Student: The target is the bAvd-like domain-containing protein from Desulfobacterales, and the binder is a 72-residue minibinder.
Target sequence: MTLQTGDIHALTRVYDLLLWIIPVLEKYPKTQKFLLADRIETGLLDIQDLLLQAVYTKQKLQALHQSNMRLEQIRFLIRLSKDLRFLGLKQYEHASGRVDEIGREIGGWIRHCRGRETQ
Starting binder sequence: SLTPEEEIVASPAYQKAKRKVERRLREKLKSLREKFLKGTGVEFSEIDDIFNKEGPGAAIIFLSKKLLEAVQ

Computed backbone of the complex, before any changes:
């Protein structure tokens, strides 16, 4: 399978979200940086690693499904951040929208891989 | 007008985050080159040069194309 525009779109969106969110996470209360902010940052970095792995391996679906599972955990933690008032409403809406975009890109990638498997 | 993205991108904190994220990405690309392109004549310095001049997306695309060529 050749690298497609969708593969790069998912990676680009994760990269861009990381650049935006890390400075925001640094402003979390000191006690929550270790428990909540670190988990969000690490989870997104793990998704980046999994998406890169999916580009270069034959077992793409495993890495893509793992990325989805991690992304849902991130969505929950971002919502929790808003509920605890570590994110303002605008920040939450922005982060949540970017997570949604990443999910759509991964989902499209999964469907593409499954289409090739049945053909 | 003030968007969350515009407010953050202008800051030194954003630039620090960029260096951190790019360092991890370079480390991963180096690992992938070692795993899949060792002995093919593709050196990490070539990937890193593209990364610096054209950005991480271009480096990822370059590495992908070299992997495809190596599989032939």
């Amino acid at each position: 399978m050749t690298l497609q525009t969708g593969d790069i779109h998912a990676l680009t969106r994760v990269y861009d979200l990381l650049l935006w969110i890390i400075p925001v996470l640094e402003k979390y209360p000191k006690t929550q940086k270790f428990l909540l902010a670190d988990r969000i940052e690490t989870g997104l970095l793990d998704i980046q690693d999994l998406l890169l792995q999916a580009v270069y391996t034959k077992q793409k679906l495993q890495a893509l499904h793992q990325s989805n599972m991690r992304l849902e955990q991130i969505r929950f933690l971002i919502r929790l951040s808003k509920d605890l008032r570590f994110l303002g409403l605008k920040q939450y809406e922005h982060a949540s929208g970017r997570v949604d975009e990443i999910g759509r890109e991964i989902g499209g990638w999964i469907r593409h891989c499954r289409g090739r498997e049945t053909q | 007008s003030l968007t969350p993205e515009e407010e953050i991108v202008a800051s030194p904190a954003y630039q620090k985050a960029k260096r951190k994220v790019e360092r991890r990405l370079r480390e991963k690309l180096k690992s992938l080159r070692e795993k899949f392109l060792k002995g093919t004549g593709v050196e990490f310095s070539e990937i890193d040069d593209i990364f610096n001049k054209e950005g991480p997306g271009a480096a990822i695309i370059f590495l992908s194309k070299k992997l495809l060529e190596a599989v032939q």
Every structure here, and every verdict on binding, is computed from a modelled interface, not measured. The first variant carries the substitution isoleucine 60 to glutamine, in helix 4 of the binder. How does it fare against the starting design?

Tutor: It ranks lower, so the starting design remains the running best. Ile60 lies against the target's Ile8, Leu11 and Leu52, and its backbone hydrogen-bonds to the target's Tyr56. Gln60 keeps only a faint touch on Leu11 and Leu52, and that backbone bond is gone. The likely reason is polarity: glutamine's amide gains little among greasy target side chains. Two neighbouring contacts also disappear, binder Glu22 against the target's Tyr15 and binder Leu63 against Tyr56.

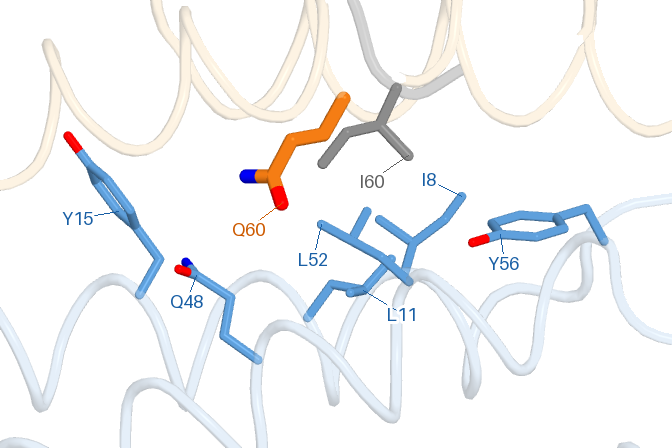
Isoleucine 60 to glutamine, with the old side chain gray, the new one orange and the target's Ile8, Leu11, Tyr15, Gln48, Leu52 and Tyr56 blue. Each close-up shows one of several predicted models, with close polar atoms joined by dashes; the text follows the consensus of the predictions, so the two can differ.

Student: Next is phenylalanine 36 to tyrosine, near the end of helix 2. The two side chains differ by one hydroxyl group. Does that matter?

Tutor: The model says it does: this variant is more likely to bind, and it becomes the running best. Phe36 rests on the target's Tyr56, and Tyr36 does the same, so the aromatic contact is kept. The added hydroxyl may suit a spot at the edge of the interface, where a ring can have a greasy face and a polar tip. That is an inference, since the listed contacts are the same before and after.

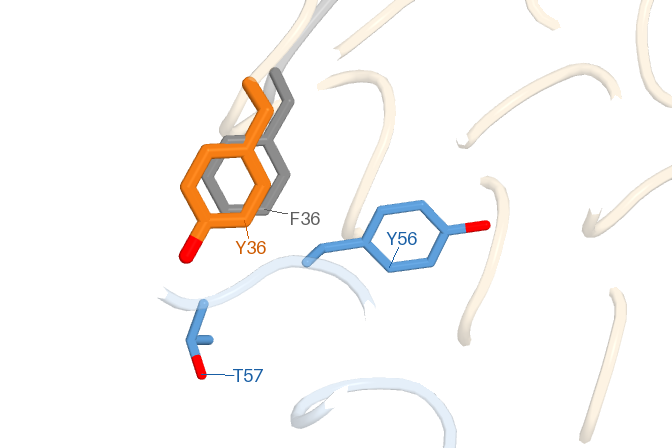
Phenylalanine 36 to tyrosine, shown with the target's Tyr56 and Thr57.

Student: With Tyr36 in place, the next substitution is arginine 24 to histidine, in the middle of helix 2. What changes?

Tutor: Predicted affinity stays about level, so the substitution is not carried forward. Arg24 lies along the target's Leu45 and forms salt bridges with two target acids, Asp46 and Asp49. His24 keeps the Leu45 contact and a hydrogen bond to Asp49, but no longer reaches Asp46. Binder Leu29 also loses its contact with the target's Leu52. Perhaps the remaining polar link to Asp49 is enough to hold the level; the contacts don't settle it.

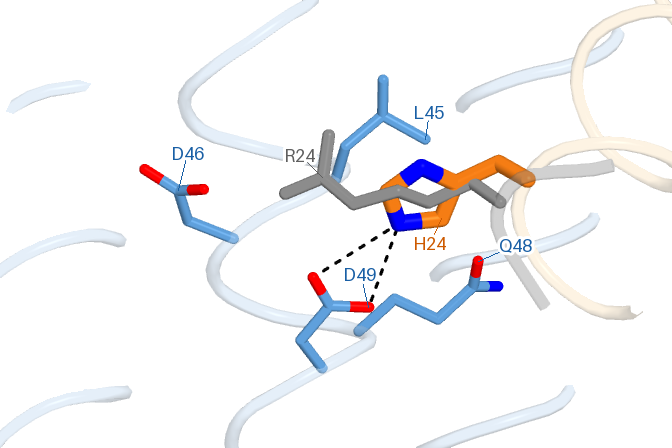
Arginine 24 to histidine, shown with the target's Leu45, Asp46, Gln48 and Asp49.

Student: Another charged residue of helix 2 now: lysine 20 to asparagine. Is the charge needed there?

Tutor: It seems to be. Predicted binding is sharply diminished, and the running best stands. Lys20 makes a salt bridge with the target's Glu41. Asparagine is shorter and uncharged, so it cannot replace that pairing. The model no longer settles on a trustworthy placement for this variant, which leaves no new contacts to read. The lost charge is the plainest explanation, though still an inferred one.

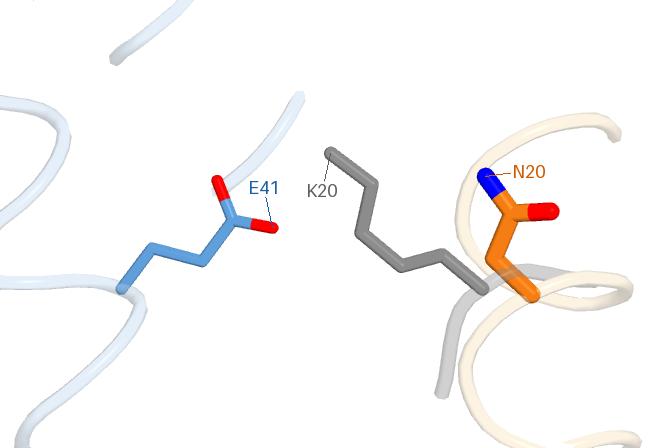
Lysine 20 to asparagine, shown with the target's Glu41.

Student: Back in helix 4, the substitution is leucine 63 to tryptophan. This puts a large aromatic ring where a medium-sized greasy chain was. What does the model make of it?

Tutor: The modelled interface deteriorates, and Leu63 stays. Leu63 sits against the target's Tyr56, and Trp63 still does. What goes missing is nearby: the backbone hydrogen bond from binder Ile60 to Tyr56. Tryptophan's bulk may disturb how this part of the helix settles, so touching the same target residue is not enough by itself.

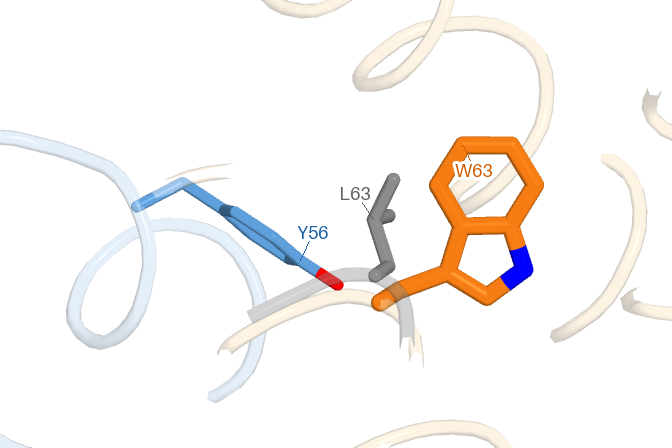
Leucine 63 to tryptophan, shown with the target's Tyr56.

Student: The next variant has alanine 17 to lysine, in the first half of helix 2. The target has acids in that region. Does a positive charge find a partner?

Tutor: Not in the prediction: the variant ranks far lower, and Ala17 is retained. Ala17 is a small residue nestled against the target's Ile22 and Pro23. With Lys17 the model finds no placement it can trust, so no new partner can be named. A long, charged chain probably sits badly where a tiny greasy one lay close to the target.

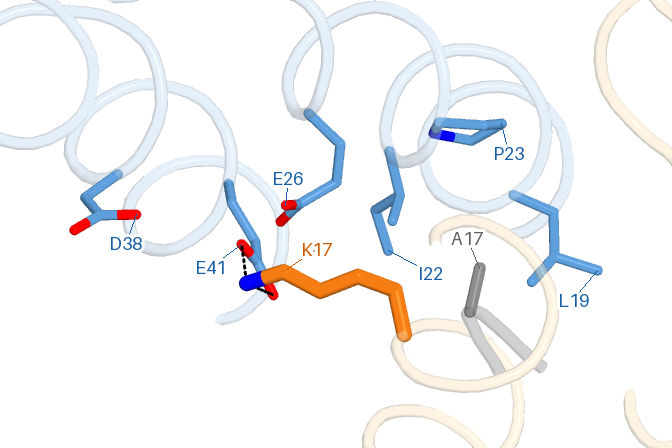
Alanine 17 to lysine, shown with the target's Leu19, Ile22, Pro23, Glu26, Asp38 and Glu41.

Student: Further along helix 2, the substitution is leucine 29 to arginine. How does that one come out?

Tutor: Predicted affinity falls steeply, and the running best is unchanged. Leu29 contacts the target's Leu52, one greasy side chain against another. Arg29 brings a positive charge to that spot, and the predicted complex loses any dependable arrangement. The mismatch between a charge and a greasy neighbour is a reasonable inference, but there is no reliable new interface in which to check it.

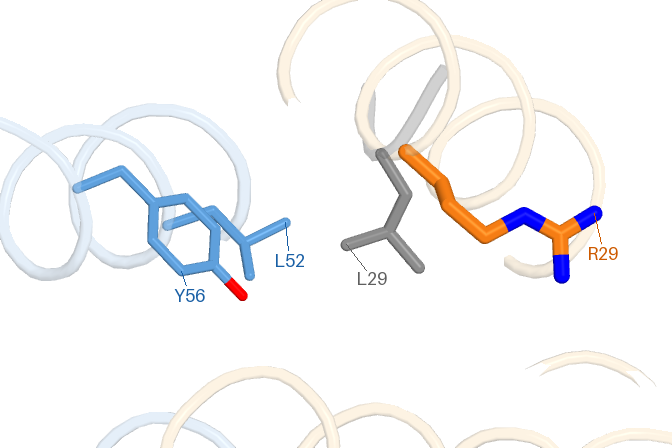
Leucine 29 to arginine, shown with the target's Leu52 and Tyr56.

Student: Next door, the variant has lysine 28 to tyrosine. Could a ring do the work of lysine's long chain?

Tutor: The model expects much weaker binding, and Lys28 is kept. Lys28 lies over the target's Asp49 and Leu52 and hydrogen-bonds to the target's Gln53. Tyr28 still covers Asp49 and Leu52 but loses the Gln53 bond. The whole binder also shifts on the target, and three other binder contacts vanish: Leu29 and Leu32 with Leu52, and Ile60's backbone bond to Tyr56. The ring, it appears, cannot stand in for lysine's flexible, charged chain.

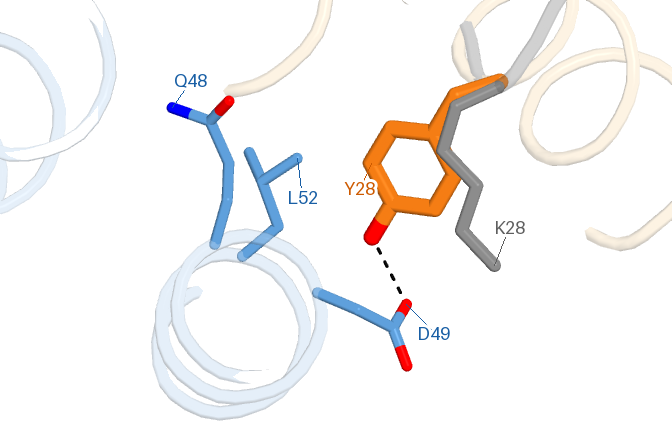
Lysine 28 to tyrosine, with the old binder laid onto the new pose, shown with the target's Gln48, Asp49 and Leu52.

Student: Position 17 again, this time alanine 17 to valine. It is greasy like alanine and only a little larger. Is that tolerated?

Tutor: No, by the model: this variant also ranks far lower, and alanine remains. Ala17's contacts with the target's Ile22 and Pro23 cannot be compared with new ones, because the valine variant again has no reliable predicted placement. Valine carries no charge, so charge alone cannot account for the trouble at this position. Size is the feature lysine and valine share, which hints that there is little spare room here.

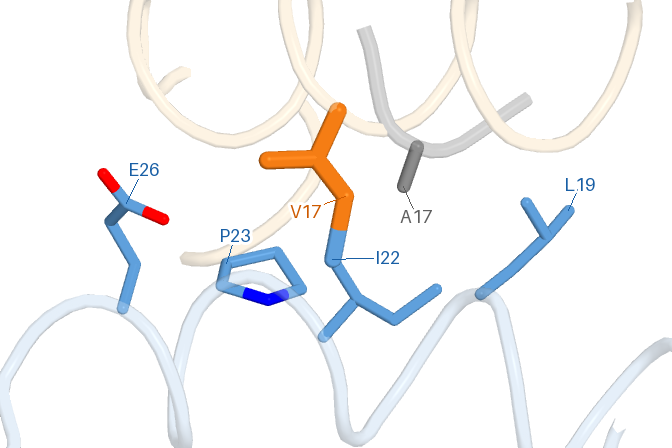
Alanine 17 to valine, shown with the target's Leu19, Ile22, Pro23 and Glu26.

Student: Now the end of helix 4, with leucine 67 to tyrosine. What happens there?

Tutor: This one is predicted to boost binding, and it is carried forward alongside Tyr36. Leu67 rests on the target's Tyr56, and so does Tyr67, now as one aromatic ring near another. Contacts elsewhere are reshuffled. Binder Glu5 gains a salt bridge with the target's Arg98, Ser64's backbone bonds to Tyr56, and Leu68 reaches the target's Thr2. Against that, Arg24 loses Asp46, Leu25 loses Gln48 and Leu29 loses Leu52. A tyrosine may suit this partly greasy, partly polar spot better, but the distant changes are harder to explain.

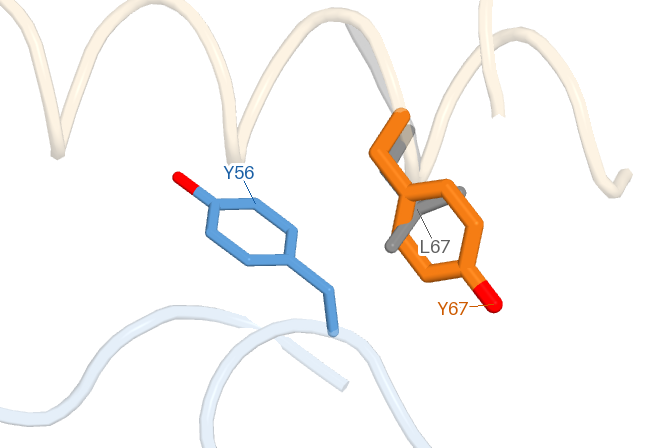
Leucine 67 to tyrosine, shown with the target's Tyr56.

Student: On that new running best, the substitution is glycine 57 to methionine, near the start of helix 4. Glycine has no side chain at all. What does adding one do?

Tutor: Predicted affinity rises by a large margin, and Met57 joins the running best. Gly57 only grazes the target's Ile8. Met57 lies against Ile8, Leu11, Thr12 and Tyr15, so a long, greasy chain probably fills space that was left unused. Binder Arg24 regains its salt bridge with Asp46, and Leu25 now meets Tyr15 and Gln48. There are costs too: Ile60 loses Leu11 and its backbone bond to Tyr56, and Ile61 loses the target's Leu3. The prediction improves despite them.

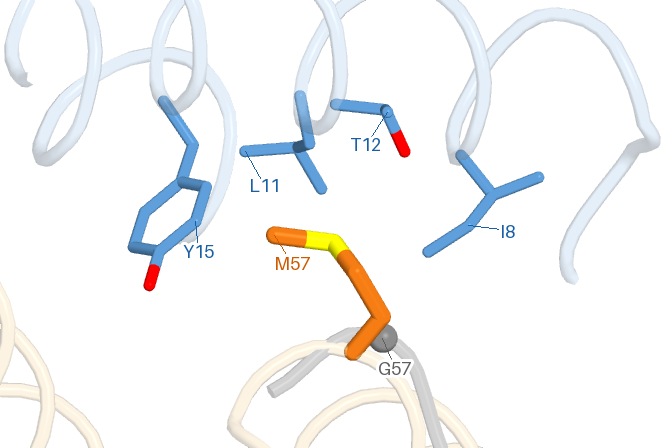
Glycine 57 to methionine, shown with the target's Ile8, Leu11, Thr12 and Tyr15.

Student: Position 28 comes round again, now as lysine 28 to histidine. Is a smaller ring more acceptable?

Tutor: It is still less likely to bind, by the model, and lysine stays. His28 keeps the contacts with the target's Asp49 and Leu52 but, like tyrosine before it, loses the hydrogen bond to Gln53. Two contacts return elsewhere, Leu29 on Leu52 and Ile60's backbone bond to Tyr56, yet they don't make up the difference. Lysine's longer reach to Gln53 looks like the feature both rings lack.

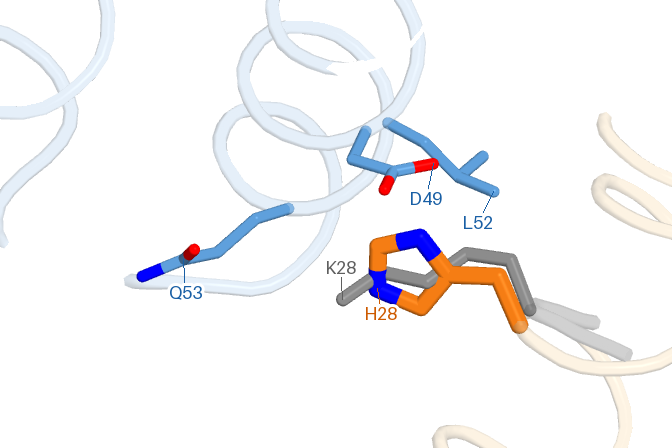
Lysine 28 to histidine, shown with the target's Asp49, Leu52 and Gln53.

Student: The next variant swaps leucine 32 to arginine, one helical turn further on. How does it compare?

Tutor: The variant ranks lower and is set aside. Leu32 touches both Leu52 and Tyr56 of the target, whereas Arg32 keeps only Tyr56. The rest is mixed. Lys28 gains a salt bridge with Asp49 but gives up Gln53, Arg24 drops Asp46, and Ser64's backbone bond to Tyr56 goes while Ile60's returns. Ile61 also regains Leu3. A charged chain is probably a poor replacement for leucine beside Leu52.

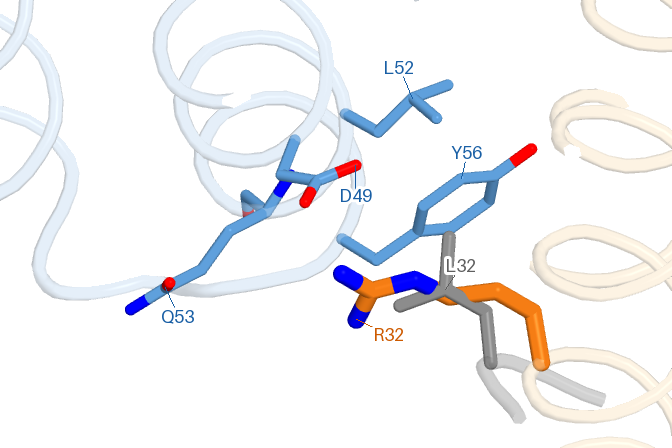
Leucine 32 to arginine, shown with the target's Asp49, Leu52, Gln53 and Tyr56.

Student: In helix 4, the substitution is serine 64 to valine. That trades a small polar side chain for a greasy one. Does it help?

Tutor: Predicted binding drops sharply, and Ser64 is kept. The contacts at this position would suggest otherwise: Ser64 meets the target's Leu3, while Val64 meets Leu3, Val55 and Tyr56, and the backbone bond to Tyr56 survives. The one listed loss is Met57's contact with Ile8. Valine's extra bulk may push the helix slightly off its best fit, but the contacts don't fully explain so large a fall.

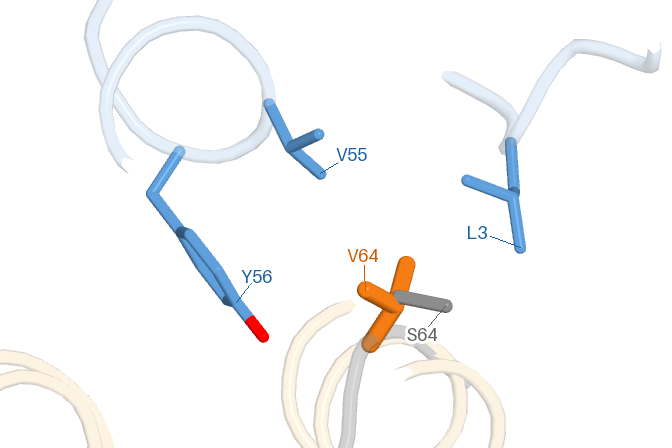
Serine 64 to valine, shown with the target's Leu3, Val55 and Tyr56.

Student: What about tyrosine 67 to leucine? That undoes an earlier substitution, but with Met57 now present.

Tutor: The modelled interface deteriorates, so Tyr67 stays. Tyr67 touches the target's Met1 and Tyr56, while Leu67 keeps only Tyr56. Ser64's backbone bond to Tyr56 is lost, although Leu29 regains Leu52 and Ile60 regains its own backbone bond to Tyr56. Tyrosine is favored over leucine here both with and without Met57, which makes the preference more believable. Its larger ring may simply cover more of the target.

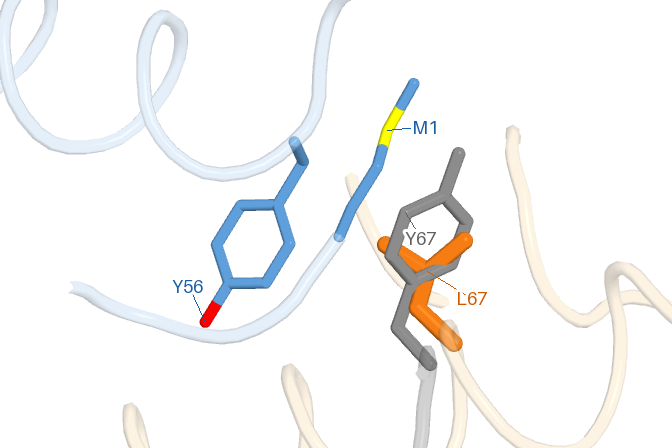
Tyrosine 67 to leucine, shown with the target's Met1 and Tyr56.

Student: And proline 4 to aspartate, at the start of helix 1?

Tutor: There is next to no change in the ranking, and proline is retained. In the starting design Pro4 lay on the target's Trp20, but in the running best it only brushes that residue. Asp4 has no lasting contact with the target. With so little at stake in this spot, losing the remainder would be expected to cost little.

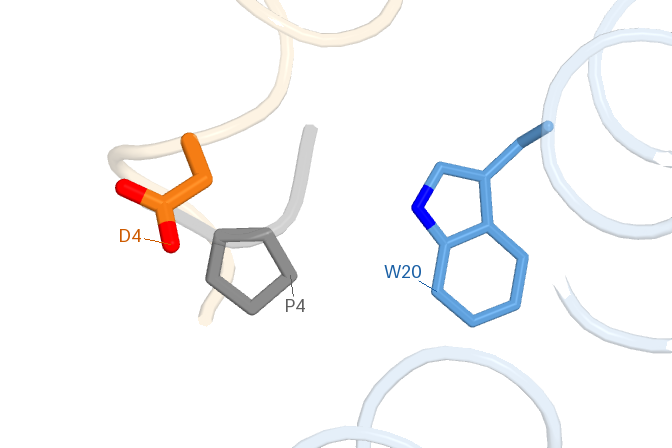
Proline 4 to aspartate, shown with the target's Trp20.

Student: Which design is the overall best, then?

Tutor: It is the one carrying phenylalanine 36 to tyrosine, leucine 67 to tyrosine and glycine 57 to methionine. The model ranks it far above the starting design.
Final binder sequence: SLTPEEEIVASPAYQKAKRKVERRLREKLKSLREKYLKGTGVEFSEIDDIFNKEGPMAAIIFLSKKYLEAVQ

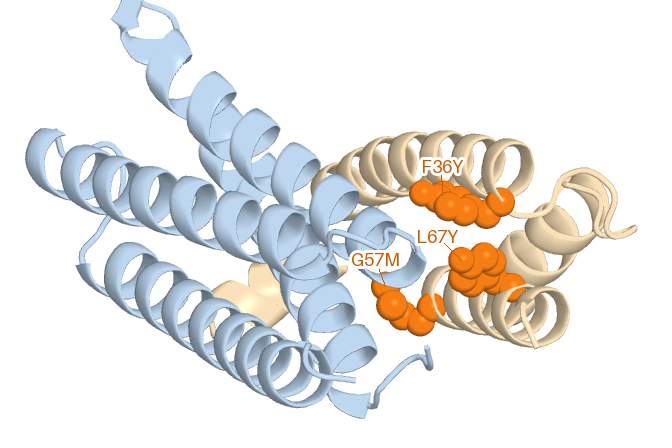
The whole final complex, with the target pale blue, the binder pale orange and the side chains that differ from the start as orange spheres.

Student: What does this target want from a binder?

Tutor: The predictions favor a greasy core with charges placed around it. In helix 4, position 57 wants a long, greasy side chain such as methionine, to cover the target's Ile8, Leu11, Thr12 and Tyr15. Position 60 favors isoleucine over a polar glutamine. Around the target's Tyr56, tyrosine is preferred at binder positions 36 and 67, but leucine beats tryptophan at 63, so aromatic rings are not a general remedy. Serine is the better choice at 64, for reasons that stay partly unclear.

In helix 2, position 17 should remain alanine, since both larger residues tried there fare badly. Leucines suit positions 29 and 32, near the target's Leu52, where arginine is disfavored. Lys20 should keep its charge for the target's Glu41, and Lys28 its reach to Gln53, which neither ring provides. Position 24 is more forgiving: arginine and histidine come out about even, and both bond to Asp49. Position 4 hardly matters in the final context.

What to avoid, then, is a charge against the greasy patch, extra bulk where the fit is close, and the loss of a charge that has a partner. Other contacts in the final model, such as binder Glu5 with the target's Arg98 and binder Glu22 with Tyr15, look sensible but were never varied, so their importance remains open.